# Tuning a minibinder against 6-carboxy-5,6,7,8-tetrahydropterin synthase

The starting design is a 65-residue minibinder that lies along a strand and an adjoining helix of its target, 6-carboxy-5,6,7,8-tetrahydropterin synthase from Chitinophagaceae. All structures and binding outcomes here are computed, not measured.

Target sequence: MILLTKIFRFEASHAIHEYPGLCKNIHGHSYKLLVSVTNIHPSEMDKKFGFVMDFKALKTLVNIHILDYFDHQLIVSKKYLKEHQNLNGLENIIVWDLEPSAENMILFIQKKLETVLPSNIKLVKLKLFETADSFIELNYD

Starting binder: SNRRVIIYERDANGREHEADLSEDEFLRLVRAADNGESIADVLRSLSGKLSAAVFTFLLRFFTRR

Computed backbone of the complex, before any changes:
Amino acid sequence: MILLTKIFRFEASHAIHEYPGLCKNIHGHSYKLLVSVTNIHPSEMDKKFGFVMDFKALKTLVNIHILDYFDHQLIVSKKYLKEHQNLNGLENIIVWDLEPSAENMILFIQKKLETVLPSNIKLVKLKLFETADSFIELNYD
Amino acid sequence: SNRRVIIYERDANGREHEADLSEDEFLRLVRAADNGESIADVLRSLSGKLSAAVFTFLLRFFTRR
Repeated sequence: MILLTKIFRFEASHAIHEYPGLCKNIHGHSYKLLVSVTNIHPSEMDKKFGFVMDFKALKTLVNIHILDYFDHQLIVSKKYLKEHQNLNGLENIIVWDLEPSAENMILFIQKKLETVLPSNIKLVKLKLFETADSFIELNYD
Repeated sequence: SNRRVIIYERDANGREHEADLSEDEFLRLVRAADNGESIADVLRSLSGKLSAAVFTFLLRFFTRR
């Protein structure tokens, strides 16, 4: 099957509660996200034209459900917020039950995309760069 | 399951570190990190095939918390 991949970028800050060293402080990353999908139940017309999914439709879904959620946001855990109450009332803050590590972020992205993608579209790969030099990649094949 | 997870870092000395995990192995490590469980114990429970370098890399990666 043909694979469709789109690249997305967003800016977000986070802090990891009780982390030794610099990551316990608020810090930001320029994230790069690669989203790869395939069509598992192509219609006759999709087969005829080799169509996976409209590029604009994929872009819209990821922008609405992933980028708009994370972009220009600070993500912290409830534990972190309890010890940093000066952050209460801050706009552009996301409060999670879990620590906002790259691994928990990519798992959140996986779950959200699996929920919003059309039933004939399968998520095949996610690749999340936290820096130019580090990534986590989920492969579903 | 054929689902795989790649974790990659290039360190400050330019050395590349990479681990290839099953999805189940990855989720066990993520859950252990979130719950404050021993990462080393989970790594030892993964089959006997982790090299010392991969073991050390994953231990460092998941205990950065």

In the binder's first strand, R4, I6, Y8 and R10 form backbone hydrogen bonds with target N139, E137, F135 and D133, respectively. Its first helix sets F26, L27, V30 and D34 against the region around target E103, N104 and L107. Near the binder's tail, F61 touches target I136, and R65 reaches target I16 and Y19. This design begins as the running best.

## R10H/F62N

What happens with histidine at strand position 10 and asparagine at position 62 in the third helix?

Result: The mutant is predicted to bind far worse, with no reliable placement on the target. R10 had a salt bridge to target D133, which a shorter, mostly neutral histidine would probably lose. F62 only grazed target E103, but either mutation could be responsible.

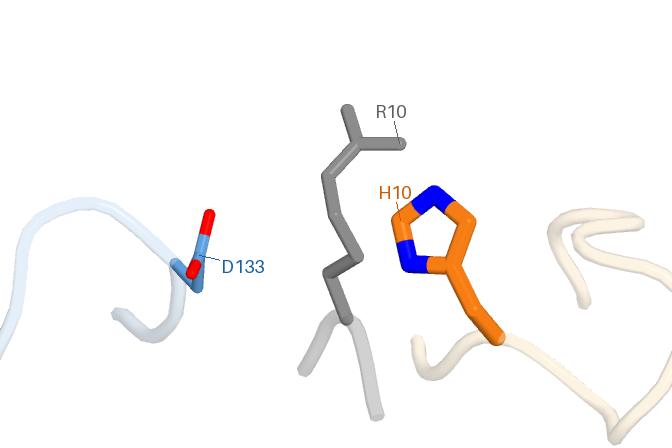
R10H laid onto the earlier pose near target D133, with the old side chain gray, the new one orange and the target's residues blue. The close-ups each come from a single predicted structure, whose polar contacts are dashed; a bond that most other predictions lack is treated as absent in the text.

## L27Y

Does an aromatic ring suit position 27 in the first helix?

Result: L27Y comes out about level in the prediction, so leucine stays. Both side chains rest against target L107, suggesting that this spot accepts extra bulk without rewarding it.

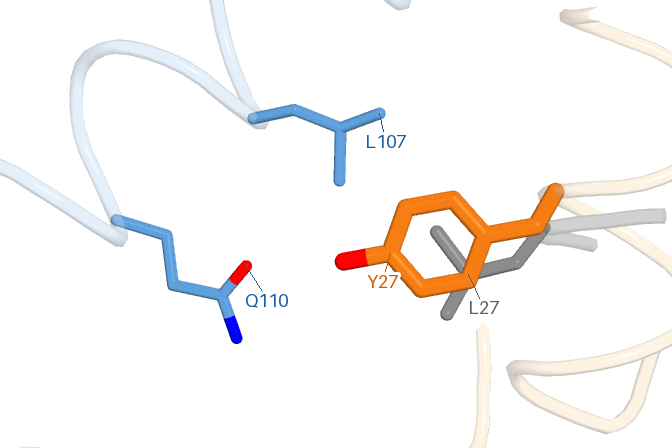
L27Y beside target L107 and Q110.

## F26I/R65H

What if F26 in the first helix becomes isoleucine and the terminal R65 becomes histidine?

Result: The pair is expected to hurt greatly, leaving the binding arrangement uncertain. F26 lay against target E103, L107 and I136, and R65 against target I16 and Y19. Both replacements have less reach and may leave those surfaces uncovered, though their effects cannot be separated.

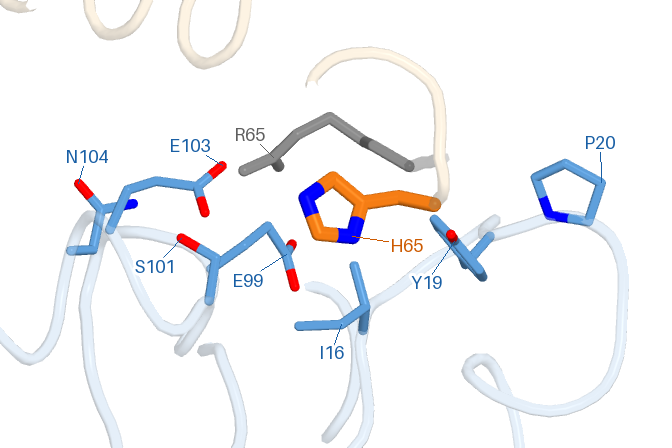
R65H laid onto the earlier pose near target I16, Y19 and E103.

## R3E/F26W

How does the binder fare with a reversed charge at loop position 3 and a larger ring at 26?

Result: R3E/F26W falls far behind in the prediction, and no trustworthy complex emerges. Tryptophan may crowd the space F26 filled among target E103, L107 and I136, while glutamate may disturb the contact R3 made with target Y140. Neither can be blamed alone.

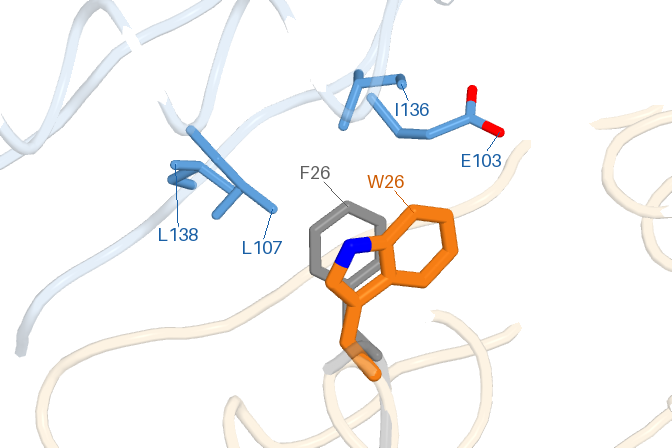
F26W laid onto the earlier pose among target E103, L107, I136 and L138.

## D34T

What does threonine do in place of the first helix's D34?

Result: D34T is predicted to bind worse. Aspartate touched target L98 and hydrogen-bonded to target N104, whereas threonine loses the bond and only brushes L98. Its hydroxyl sits closer to the backbone and probably cannot reach the same partner.

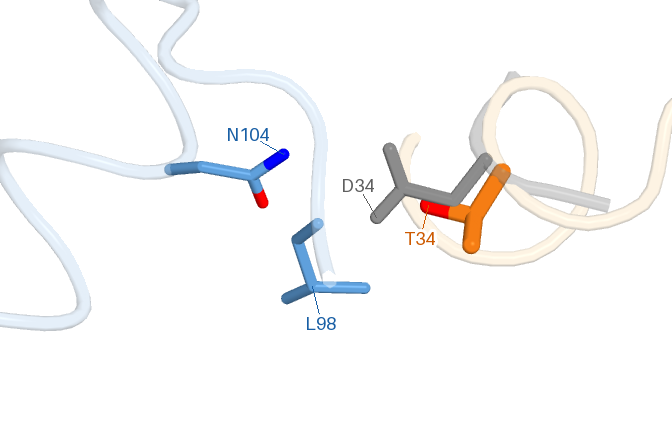
D34T beside target L98 and N104.

## I6T

How does threonine compare with isoleucine at strand position 6?

Result: I6T is predicted to bind better and becomes the running best. The backbone hydrogen bond to target E137 remains, while side-chain packing against that residue disappears. No new contact explains the gain. Threonine keeps the branched shape that strands favor, and its polarity may better suit a neighboring glutamate.

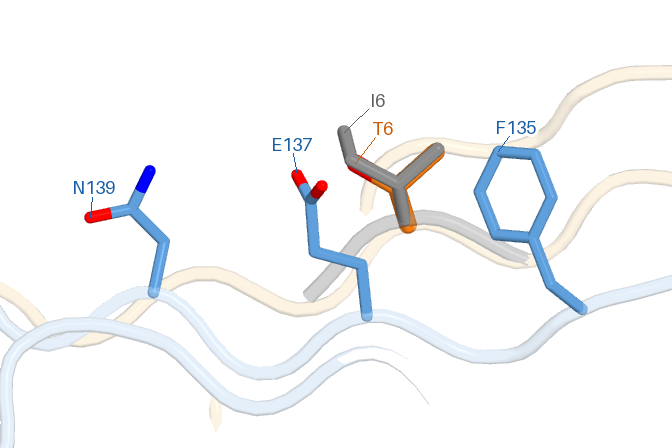
I6T beside target F135, E137 and N139.

## V30I

With T6 in place, what does one more carbon do at helix position 30?

Result: V30I is expected to hurt, so valine stays. Valine contacted target E103 and L107, but isoleucine contacts only E103. The larger side chain may have to turn away from the hydrophobic leucine to fit.

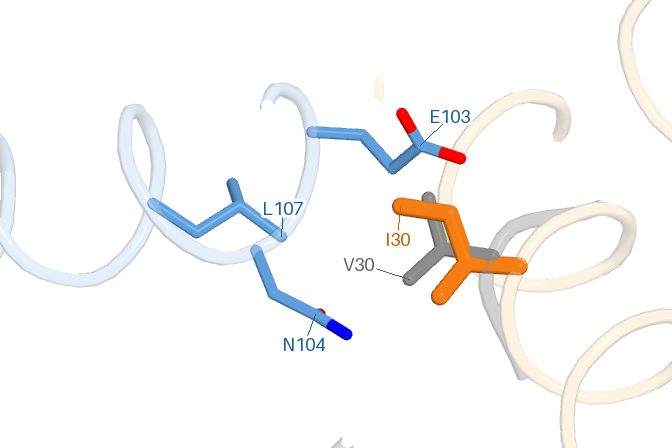
V30I near target E103, N104 and L107.

## R3D/Y8E

What follows when loop position 3 and strand position 8 both become acidic?

Result: This mutant is predicted to bind far worse and cannot be placed with confidence. In the running best, R3 touches target Y140 and forms a salt bridge with target E114, while Y8 covers target D133 and F135. Repulsion from the target's acids and loss of the ring are both plausible causes.

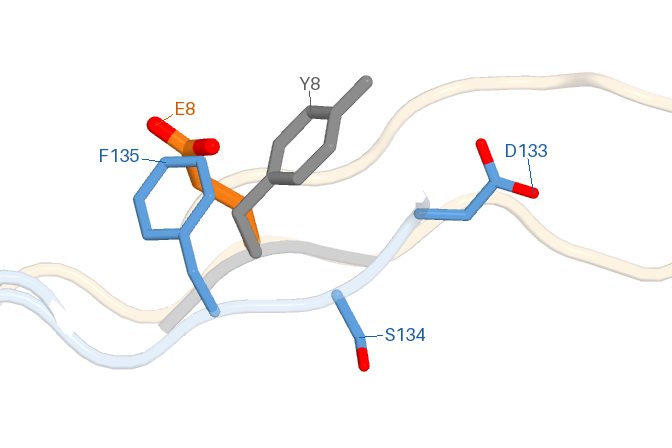
Y8E laid onto the earlier pose near target D133, S134 and F135.

## F26L

How does leucine serve at position 26, with nothing else changed?

Result: F26L comes out far behind in the prediction, without a dependable binding arrangement. Leucine is hydrophobic too, so the site formed by target E103, L107 and I136 seems to need phenylalanine's size and flat shape. That reading also fits the double mutants carrying isoleucine or tryptophan here.

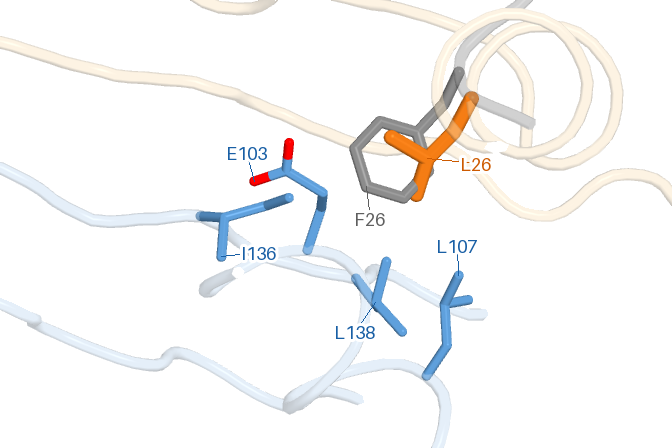
F26L among target E103, L107, I136 and L138.

## Y8W

What if the tyrosine at strand position 8 grows into tryptophan?

Result: Y8W comes out ahead in the prediction and joins I6T in the running best. W8 keeps the backbone hydrogen bond to target F135 and the packing against target D133 and F135, and adds target S134. Broader coverage of the strand may outweigh a loss elsewhere, as binder R65 no longer touches target I16.

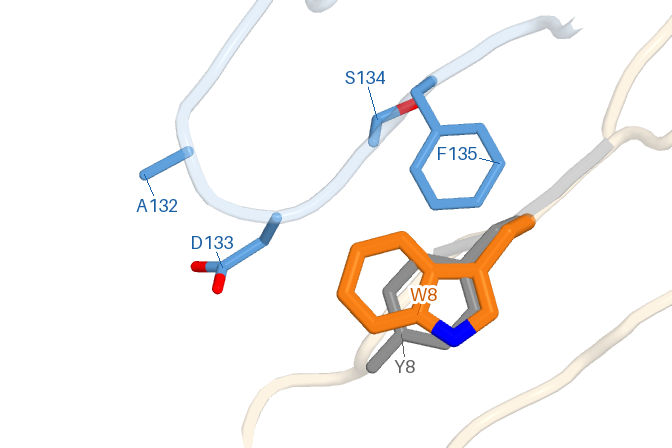
Y8W beside target A132, D133, S134 and F135.

## W8R

How does a positive arginine fare at position 8, close to the target's acidic D133?

Result: W8R is expected to hurt severely, and the binder's position becomes uncertain. A possible charge pair apparently cannot replace the broad, rigid ring that lay across target D133, S134 and F135.

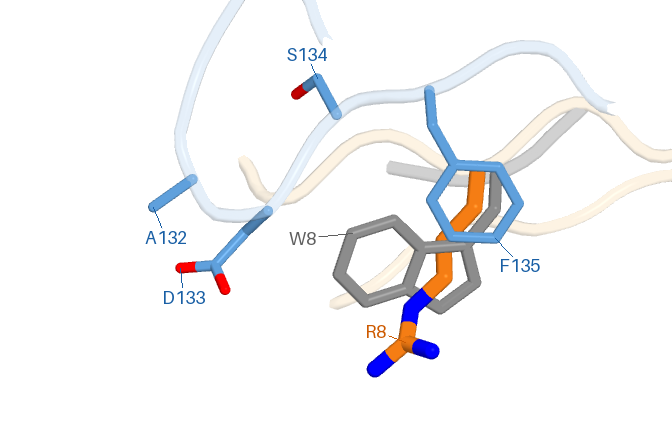
W8R near target A132, D133, S134 and F135.

## V30N

What does a polar amide bring to helix position 30?

Result: V30N is predicted to bind worse. Asparagine trades valine's packing against target E103 for a hydrogen bond to target N104, and binder F61 replaces F62 in touching E103. The new bond may not repay the lost packing and the cost of stripping water from an amide.

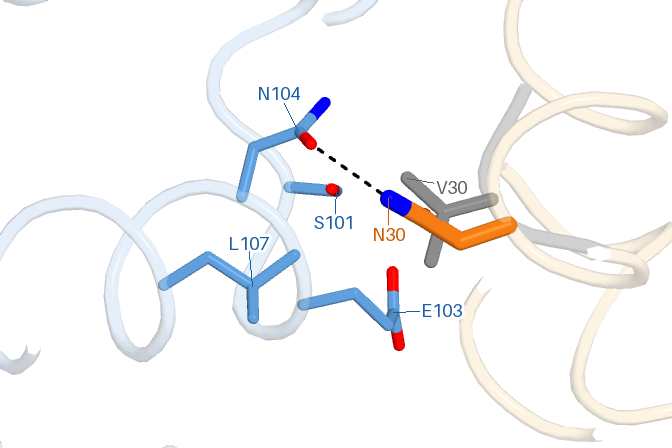
V30N near target S101, E103, N104 and L107.

## W8T/V30H

What about threonine at strand position 8 together with histidine at helix position 30?

Result: The pair lands far behind in the prediction, with no convincing fit to the target. Threonine is probably too small to cover target D133, S134 and F135 as W8 did, and histidine may crowd valine's spot beside target E103. Each one's share is unknown.

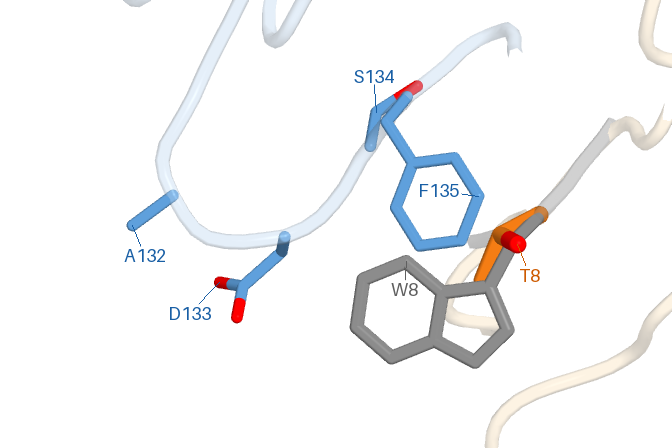
W8T laid onto the earlier pose near target A132, D133, S134 and F135.

## D34L

How does position 34 respond to a hydrophobic leucine?

Result: D34L is predicted to bind far worse and yields no reliable complex. Leucine's side chain cannot make aspartate's hydrogen bond to target N104. Together with D34T, this suggests the position needs a polar group with enough reach.

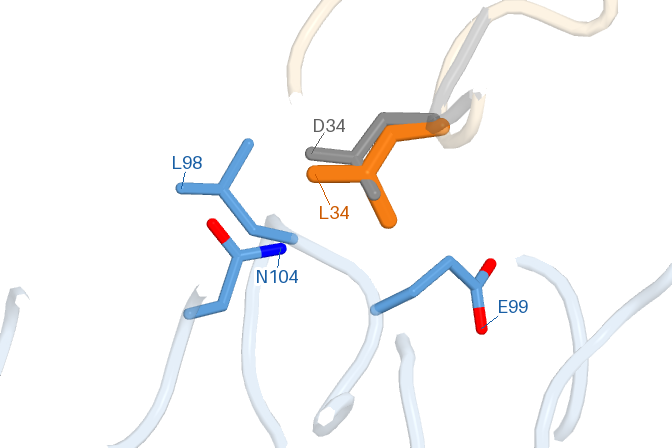
D34L laid onto the earlier pose near target L98, E99 and N104.

## V5K

What happens when lysine replaces valine at strand position 5?

Result: V5K is expected to hurt greatly, leaving the binder without a clear placement. Valine sat against target L138, and a long, charged side chain is probably costly to bury on that hydrophobic surface.

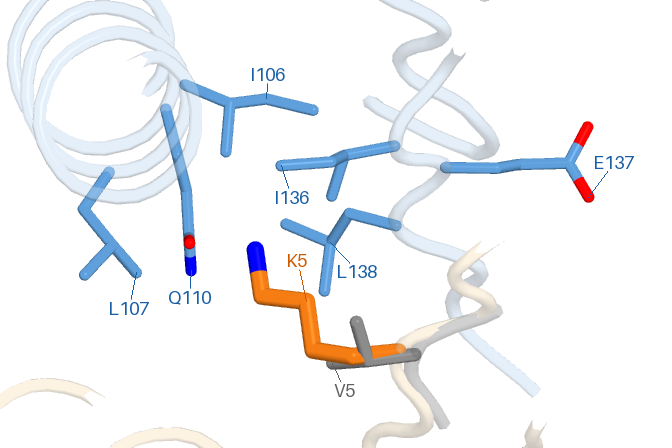
V5K near target L107, Q110, I136 and L138.

## E9L

Does it matter if the strand's E9 becomes an uncharged leucine?

Result: E9L is predicted to bind far worse, and how it would sit is unclear. Glutamate leaned against target S134, a contact that hardly explains so large a loss. It may favor these polar surroundings or help the binder hold its own shape.

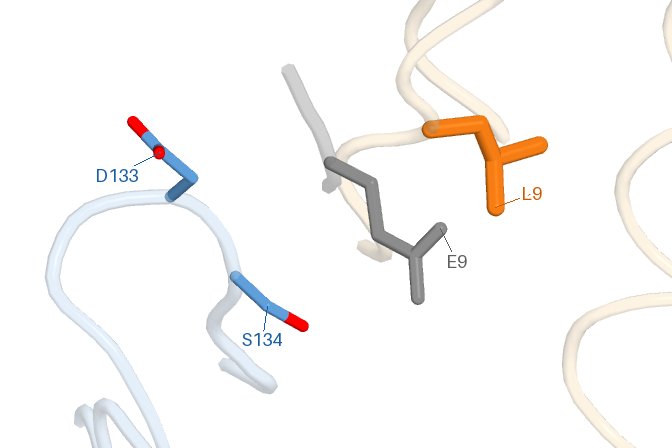
E9L laid onto the earlier pose near target D133 and S134.

## D34N/T56D

What comes of asparagine at 34 in the first helix and aspartate at 56 in the third?

Result: The pair is expected to help, and both mutations enter the running best. N34 keeps the hydrogen bond to target N104 and touches target L98, a contact D34 had in the starting design but had since lost. A neutral amide may sit more comfortably beside leucine. Neither T56 nor D56 has a consistent target contact, but an indirect effect is possible, so the credit belongs to the pair.

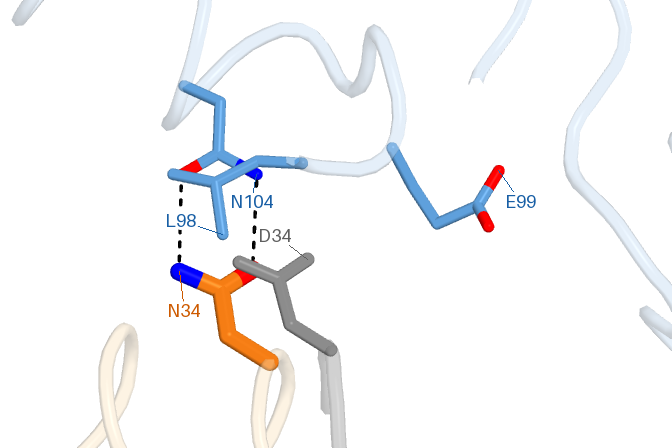
D34N beside target L98, E99 and N104.

## F61I

How does isoleucine compare with phenylalanine at position 61 in the third helix?

Result: F61I comes out behind in the prediction, so F61 stays. The ring rested on target I136, whereas isoleucine only skims target E103. It probably lacks the reach to cover the hydrophobic patch.

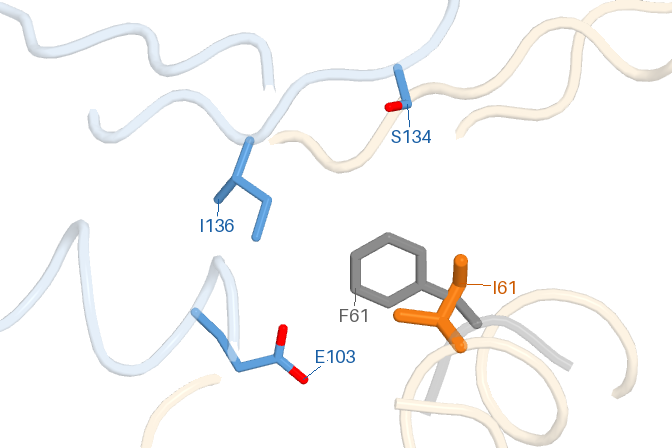
F61I near target E103, S134 and I136.

## The final design and what this target wants

The best design overall carries I6T/Y8W/D34N/T56D. It is predicted to bind far better than the start, with a confidently modelled interface.

Final binder: SNRRVTIWERDANGREHEADLSEDEFLRLVRAANNGESIADVLRSLSGKLSAAVFDFLLRFFTRR

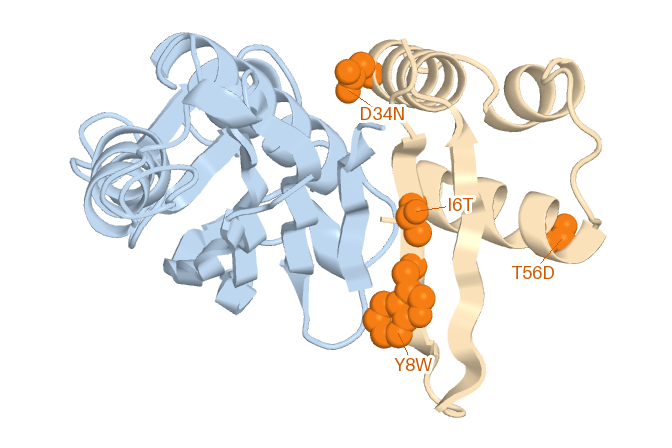
The whole final complex, with the target pale blue, the binder pale orange and the side chains that differ from the start as orange spheres.

The predictions favor a binder strand whose positions 4, 6, 8 and 10 pair with the target's backbone from N139 to D133. Along it, they prefer hydrophobic V5 against target L138, small polar T6 opposite target E137, and a broad aromatic W8 over target D133 to F135. E9 is worth keeping, though the reason is unclear. R3 and R10 form salt bridges with target E114 and D133, as R65 does with target E103, but these arginines were changed only in double mutants, so their individual value is less certain.

From the helices, the predictions favor phenylalanines at 26 and 61 against target I136, compact valine at 30 beside target E103 and L107, and asparagine or aspartate at 34 to hydrogen-bond with target N104. Position 27 accepts leucine or tyrosine. The predictions argue against lysine at 5, losing the ring at 8, 26 or 61, a larger or polar residue at 30, and leucine at 9 or 34.